Student: The target is the acyl-ACP thioesterase N-terminal hotdog domain-containing protein from Flavobacteriaceae.

Target sequence: MITTPQIFEMELKVTSSDLDEQDHVNNVQYVQWIQDVAKGHWEDRASASQKEKFFWVVVRHEIDYKQQAFLDDLIILQTYVDEITNVTSIRHVLIKNKKNDKILAKAKTTWCLMSHDSKRPARIDENMKVLFQQKSDQ

Starting minibinder: GVSFEAYKFKDDDGREWVYAEIIERDGDEIRSIIFIFPVDAFELFKIYVSSLPKENKEKLLALAKRVLKQ

Modelled complex:
Amino acid sequence: MITTPQIFEMELKVTSSDLDEQDHVNNVQYVQWIQDVAKGHWEDRASASQKEKFFWVVVRHEIDYKQQAFLDDLIILQTYVDEITNVTSIRHVLIKNKKNDKILAKAKTTWCLMSHDSKRPARIDENMKVLFQQKSDQ
Amino acid sequence: GVSFEAYKFKDDDGREWVYAEIIERDGDEIRSIIFIFPVDAFELFKIYVSSLPKENKEKLLALAKRVLKQ
Repeated sequence: MITTPQIFEMELKVTSSDLDEQDHVNNVQYVQWIQDVAKGHWEDRASASQKEKFFWVVVRHEIDYKQQAFLDDLIILQTYVDEITNVTSIRHVLIKNKKNDKILAKAKTTWCLMSHDSKRPARIDENMKVLFQQKSDQ
Repeated sequence: GVSFEAYKFKDDDGREWVYAEIIERDGDEIRSIIFIFPVDAFELFKIYVSSLPKENKEKLLALAKRVLKQ
């Protein structure tokens, strides 16, 4: 059976607090958005028990900054998980300007699953893997 | 060019973290590689940076160690 990644999206509007002194969204804000959409995806899919037992830590962000965003722009954050190993997952994030579909940034983030109890990496089992796979027959 | 940045920060629960970044600028293209890890997970961080080129790994580790002492 071929599985496809489950896609998760969020929308937000750029506010003045997102801007640097040049009136553009600063790059640190892009990083925050990348983490926000990843957290949103986890919160949307994971059970209360899974959230109680496990948390994710960033191993690495790899970010290509393509274009700038400005005050009042509507931003689409789109994410999916592509590759899963024993303890890590690869997450892709696309940040777009809603009005013209311009790509503002692309990210590839490696996340490591951690146990709250042991504070050590936890094995990603099948119950965890299915959280990020599309169930298109739904 | 290649530049490096790191700093320590606290989350809402008071837990301390390190932000460590490599910024690559090649003409108009800007690419970042960012690691975020809790201050007590430095040994795990060392494993995760092992795939970087030697010079970048050594510089980033040294910067992260300096931040941890602050």

All structures and outcomes here are computed rather than measured. What does the first step, I36Q/K69A, do?

Tutor: The binder's Ile36, on strand 3, only grazes the target's Gln35, Val58 and His61, while Lys69, on helix 2, has no steady partner. The pair is predicted to improve binding and becomes the reference, the design to beat. Gln36 packs against target Val58 and forms a backbone hydrogen bond with Val59. Binder Ser51 gains a hydrogen bond to target Arg60, and a like-charge encounter between binder Arg15 and target Lys119 disappears. Longer strand pairing may explain the gain, though neither replacement is tested alone.

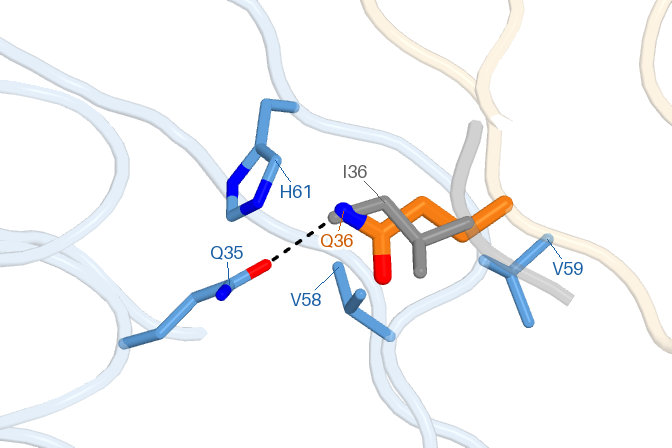
I36Q, with the old side chain gray, the new one orange, and target Gln35, Val58, Val59 and His61 blue. The close-ups each come from a single predicted structure, whose polar contacts are dashed; some don't hold up in repeat predictions, and the text doesn't count them.

Student: What about S32Y/S51F?

Tutor: Binder Ser32 pairs its backbone with target Ile63 and hydrogen-bonds to Tyr65, and Ser51, on helix 1, bonds to target Arg60. Predicted affinity falls sharply, and no reliable bound structure emerges. Two aromatic rings may be too bulky for sites that held small hydroxyl groups.

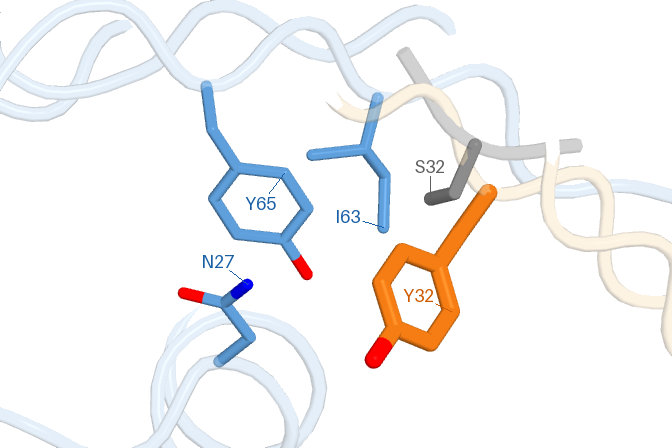
S32Y beside target Asn27, Ile63 and Tyr65.

Student: How does R31V/Q36K fare?

Tutor: Binder Arg31 forms salt bridges with target Glu62 and Asp64, and Gln36 meets target Val58 and Val59. This is a large predicted loss, with the binder's placement uncertain. Valine cannot make those salt bridges, but the lysine could also contribute.

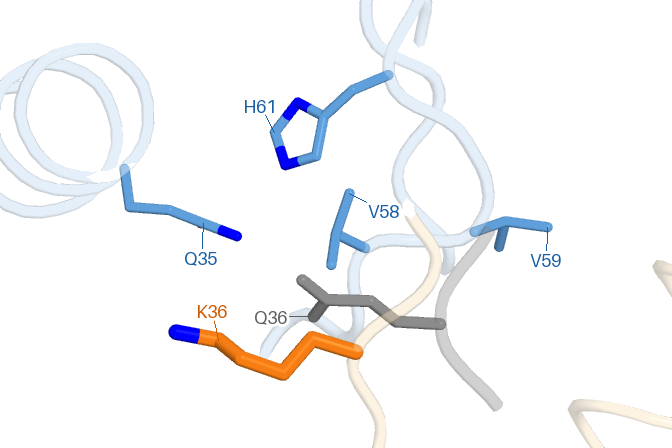
Q36K near target Gln35, Val58, Val59 and His61.

Student: And I34Y/L52Q?

Tutor: Binder Ile34 rests against target Val31 and His61 and pairs with the His61 backbone. Leu52, in a binder loop, just brushes target Arg60. The step is predicted to be severely damaging. There is no trustworthy complex to inspect, but tyrosine may be too large and polar for the isoleucine's site.

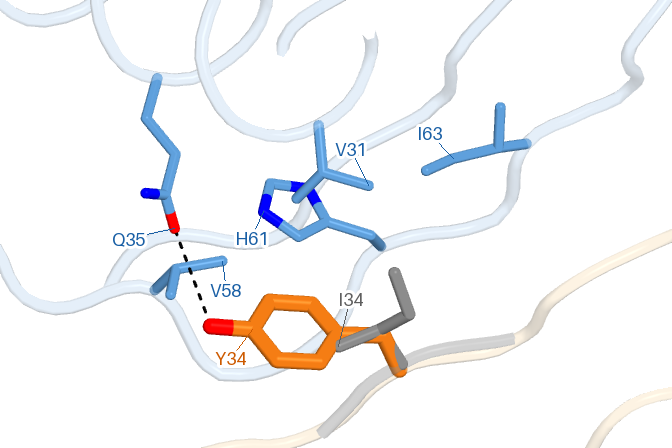
I34Y among target Val31, Gln35, Val58, His61 and Ile63.

Student: What happens with R31E/I34P?

Tutor: Arg31 bridges to the target's Glu62 and Asp64, and Ile34 contacts its Val31 and His61. The variant is predicted to bind far worse and cannot be placed reliably. Glutamate probably repels the two acids, while proline lacks the backbone NH used in strand pairing.

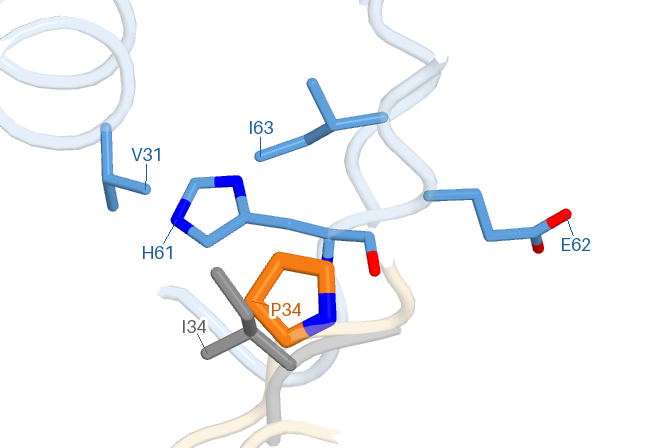
I34P laid onto the reference pose, with target Val31, His61, Glu62 and Ile63.

Student: What does R31Y/Y48Q do?

Tutor: It replaces the same salt-bridging arginine, along with Tyr48 of helix 1, which lies against target Val59. Predicted affinity rises, making this the new reference. Tyr31 hydrogen-bonds to target Glu62 and packs along Glu62, Ile63 and Asp64. Gln48 only skims target Val59 and Arg60, and binder Ser51 loses its bond to that arginine. The ring's broad contact may compensate for the salt bridges, but either replacement could be responsible.

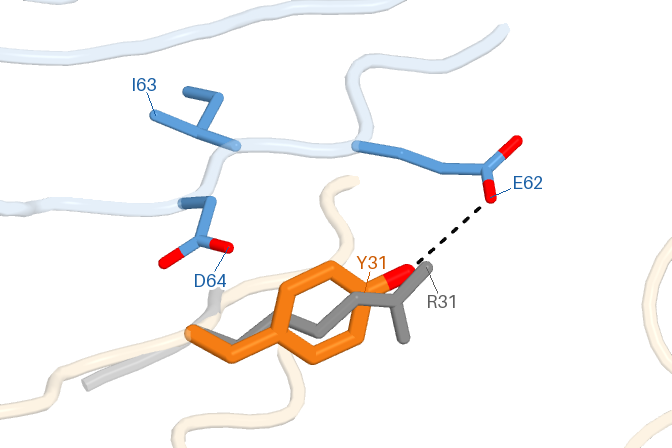
R31Y alongside target Glu62, Ile63 and Asp64.

Student: How about E29D/Y31D?

Tutor: Glu29, on strand 3, lightly touches target Tyr65, and Tyr31 covers target Glu62 through Asp64. The pair is predicted to impair binding greatly, leaving no dependable pose. A likely cause is that Asp31 gives up the ring's packing and puts negative charge beside two target acids.

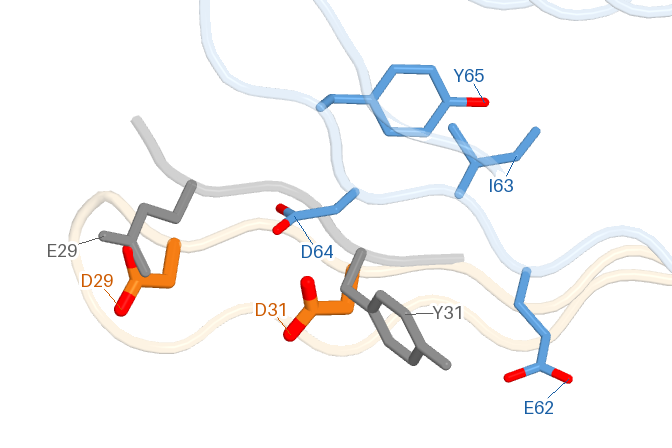
Y31D and E29D with target Glu62, Ile63, Asp64 and Tyr65.

Student: What does S32Y do by itself?

Tutor: In this reference, Ser32 pairs its backbone with target Ile63. The predicted loss is large, and the binding arrangement is unresolved. So this tyrosine is harmful even without S51F, perhaps because its rigid ring cannot fit while the strands stay paired.

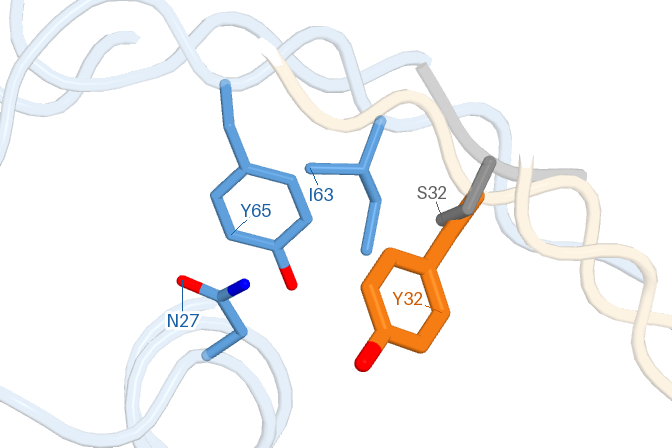
S32Y near target Asn27, Ile63 and Tyr65.

Student: And I34V/F35E?

Tutor: Ile34 sits against target Val31 and His61, and its neighbor Phe35 against target Arg60. Predicted affinity falls steeply, with no convincing complex. Valine may fill its site less well, and glutamate, although opposite in charge to arginine, offers no flat face for packing. Their effects cannot be separated.

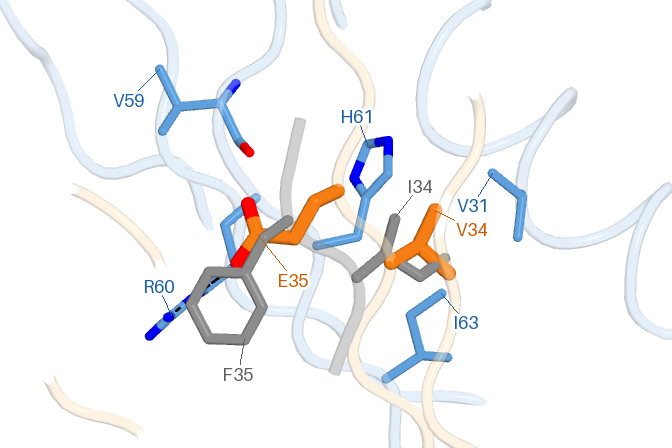
I34V and F35E with target Val31, Val59, Arg60, His61 and Ile63.

Student: What comes of E29Y/Q36M?

Tutor: Glu29 grazes target Tyr65, and Gln36 holds its backbone bond to target Val59. The variant is predicted to bind worse. Tyr29 finds no lasting partner, whereas Met36 keeps the backbone bond and packs against target Val58. These contacts do not explain the loss.

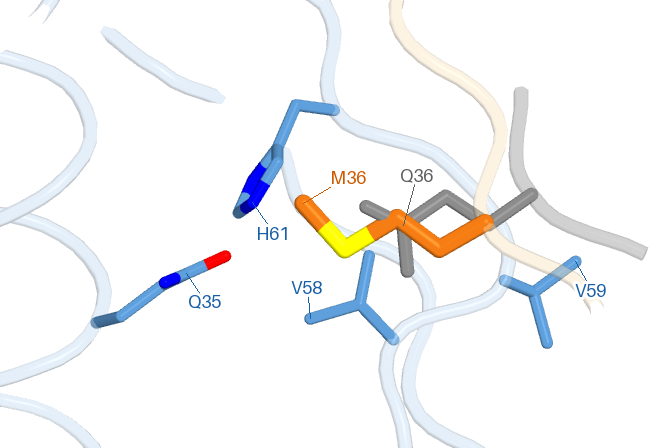
Q36M beside target Gln35, Val58, Val59 and His61.

Student: What about S32N/I34R?

Tutor: Ser32 and Ile34 pair with target Ile63 and His61 respectively, and Ile34 also touches target Val31. The step is predicted to be highly damaging, and the model cannot settle on a pose. A long, charged arginine at a hydrophobic contact is a plausible cause, though asparagine may add to it.

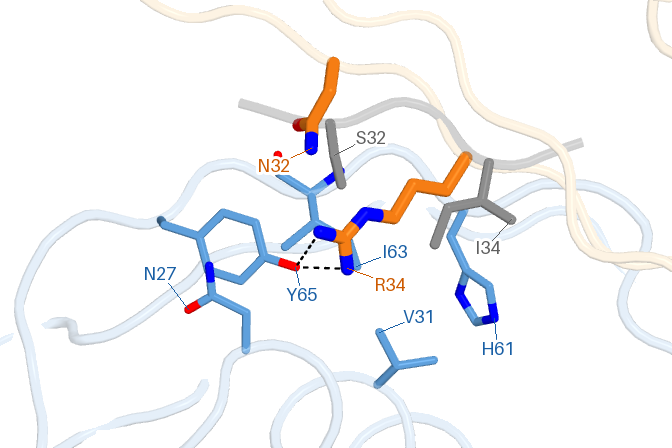
I34R and S32N among target Asn27, Val31, His61, Ile63 and Tyr65.

Student: How does R15Q/S32E compare?

Tutor: Arg15, on strand 2, barely reaches target Lys119, and Ser32 pairs with target Ile63. This is a predicted loss. Gln15 makes no stable contact, while Glu32 keeps the pairing and adds packing and a hydrogen bond with target Tyr65. Target Arg60 gains hydrogen bonds from binder Gln48 and Ser51 but loses its packing with binder Ile33. The larger residue at 32 may shift the strand, but the contacts give no clear cause.

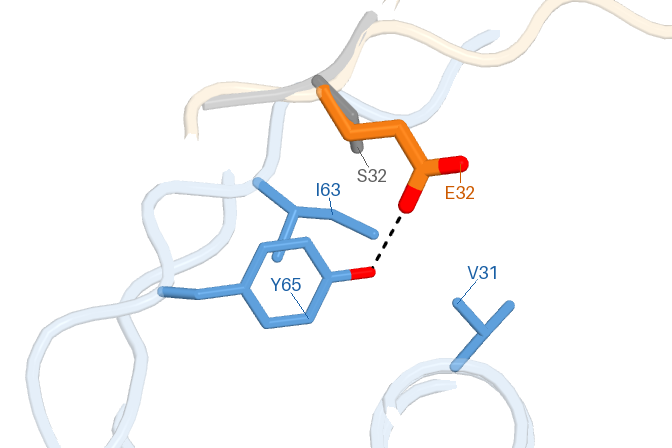
S32E with target Val31, Ile63 and Tyr65.

Student: And F35Q/Q36V?

Tutor: Phe35 leans on target Arg60, and Gln36 bonds to the backbone of target Val59. The design is predicted to bind much worse, with no credible docked structure. Losing the aromatic face against the arginine may matter, although valine's part is unknown.

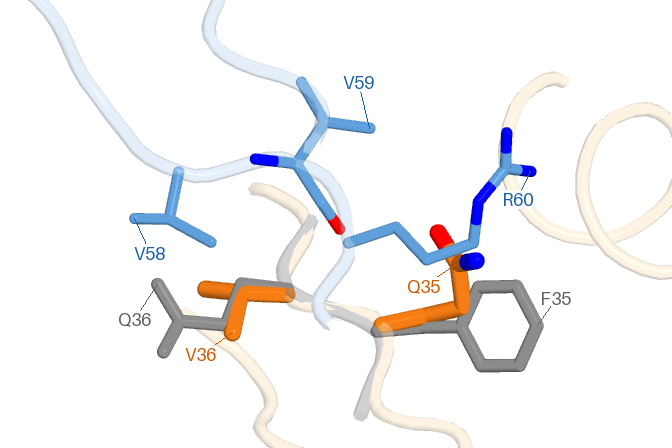
Q36V and F35Q laid onto the reference pose, with target Val58, Val59 and Arg60.

Student: What does D13N/I33V change?

Tutor: Asp13, in a binder loop, brushes target Lys119, and Ile33 packs against target Arg60 and Glu62. The pair is predicted to be tolerated, with essentially no change, so the reference stays. Val33 keeps both contacts, and Asn13 lightly touches target Phe55, His116 and Lys119. A smaller branched side chain seems sufficient at 33.

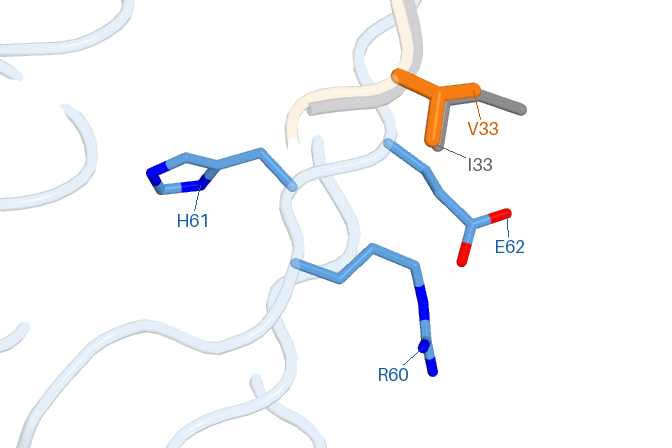
I33V next to target Arg60, His61 and Glu62.

Student: What happens with Y31E/F35P?

Tutor: Tyr31 lies along the target's Glu62, Ile63 and Asp64, and Phe35 on its Arg60. These replacements are predicted to impair binding severely, and the new contacts cannot be read with confidence. Glutamate again faces acids, and proline probably distorts the strand as well as removing the ring.

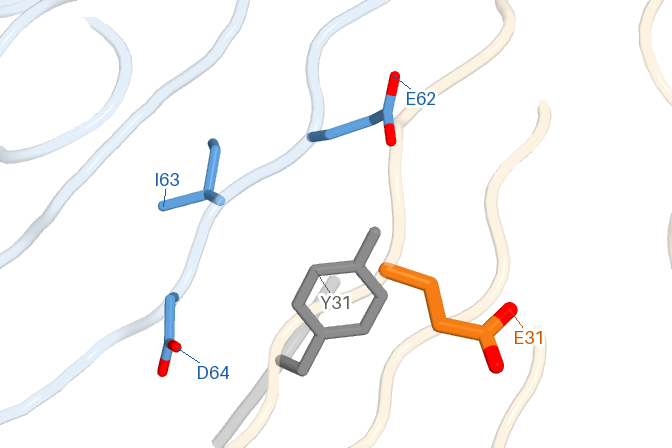
Y31E laid onto the reference pose, with target Glu62, Ile63 and Asp64.

Student: How about I22Q/Y31R?

Tutor: Ile22, on strand 2, has no regular contact with the target, while Tyr31 has its packing and its hydrogen bond to target Glu62. The step is predicted to be advantageous and becomes the reference. The restored Arg31 forms a salt bridge with target Asp64. Binder Ser32 now packs against target Tyr65, and binder Ile33 loses its packing with target Arg60. Charge pairing may help, but both swaps between arginine and tyrosine come with a second replacement, so neither residue is shown to be superior.

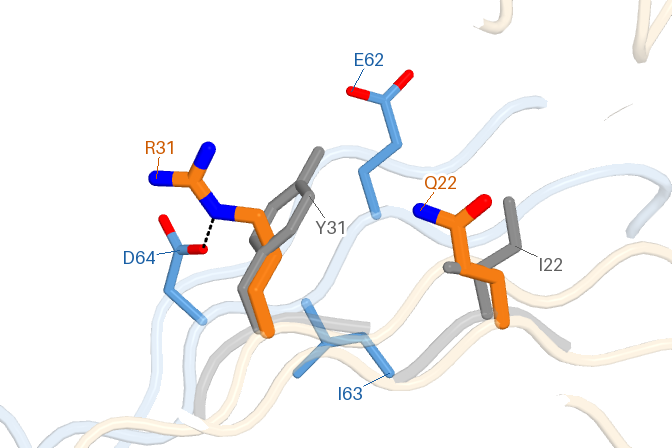
Y31R and I22Q, with target Glu62, Ile63 and Asp64.

Student: And A41I?

Tutor: Ala41 sits in a binder loop with no steady target partner. The predicted gain is large, and the replacement is kept. Ile41 packs against target Arg120. Binder Arg31 adds packing with target Asp64, and binder Gln48 with target Val59, while a salt bridge from binder Asp13 to target Lys119 is lost. Isoleucine probably reaches the nonpolar stretch of Arg120, which alanine cannot, adding an anchor beyond the paired strands.

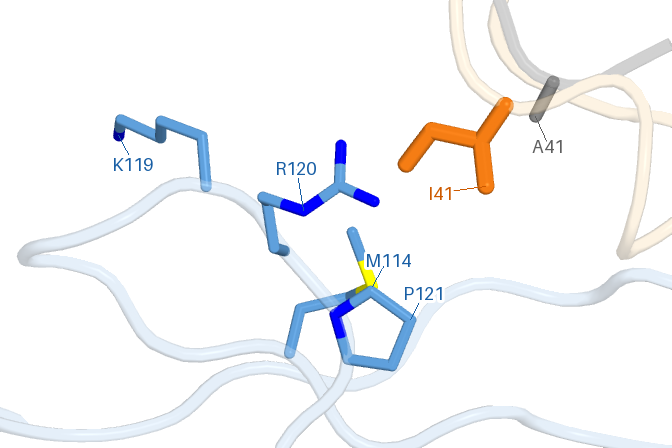
A41I near target Met114, Lys119, Arg120 and Pro121.

Student: Which design comes out best overall?

Tutor: This last reference, which is predicted to bind far better than the start and has a confidently modelled interface. It carries I22Q/I36Q/A41I/Y48Q/K69A.

Final sequence: GVSFEAYKFKDDDGREWVYAEQIERDGDEIRSIIFQFPVDIFELFKIQVSSLPKENKEKLLALAKRVLAQ

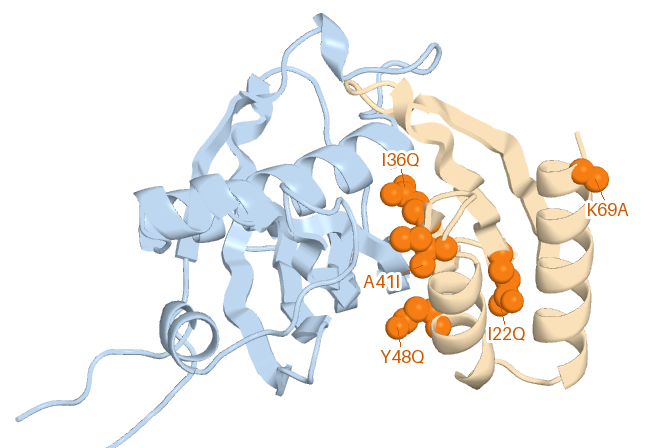
The whole final complex, with the target pale blue, the binder pale orange and the side chains that differ from the start as orange spheres.

Student: What does this target want from a binder?

Tutor: The predictions favor a strand that pairs with the target's own, with binder positions 30, 32, 34 and 36 bonding to the backbones of target Tyr65, Ile63, His61 and Val59. Along it, they favor a small serine at 32, isoleucine at 34 against target Val31 and His61, and phenylalanine at 35 against target Arg60. Position 31 suits arginine or tyrosine facing target Glu62 and Asp64, position 33 accepts isoleucine or valine, and the best design has glutamine at 36.

Beyond the strand, the clearest predicted benefit is a hydrophobic isoleucine at 41 against target Arg120. Binder Gln48 and Ser51 add hydrogen bonds to target Arg60, and binder Arg15 engages target Lys119. Binder Trp17 and Ile30 pack against target Val57 and Tyr65, though neither is ever varied.

The predictions disfavor tyrosine at 32, acids at 31, proline in the pairing strand, and giving up Ile34 or Phe35. Only the first of those warnings rests on a single replacement, and the others are inferred from pairs.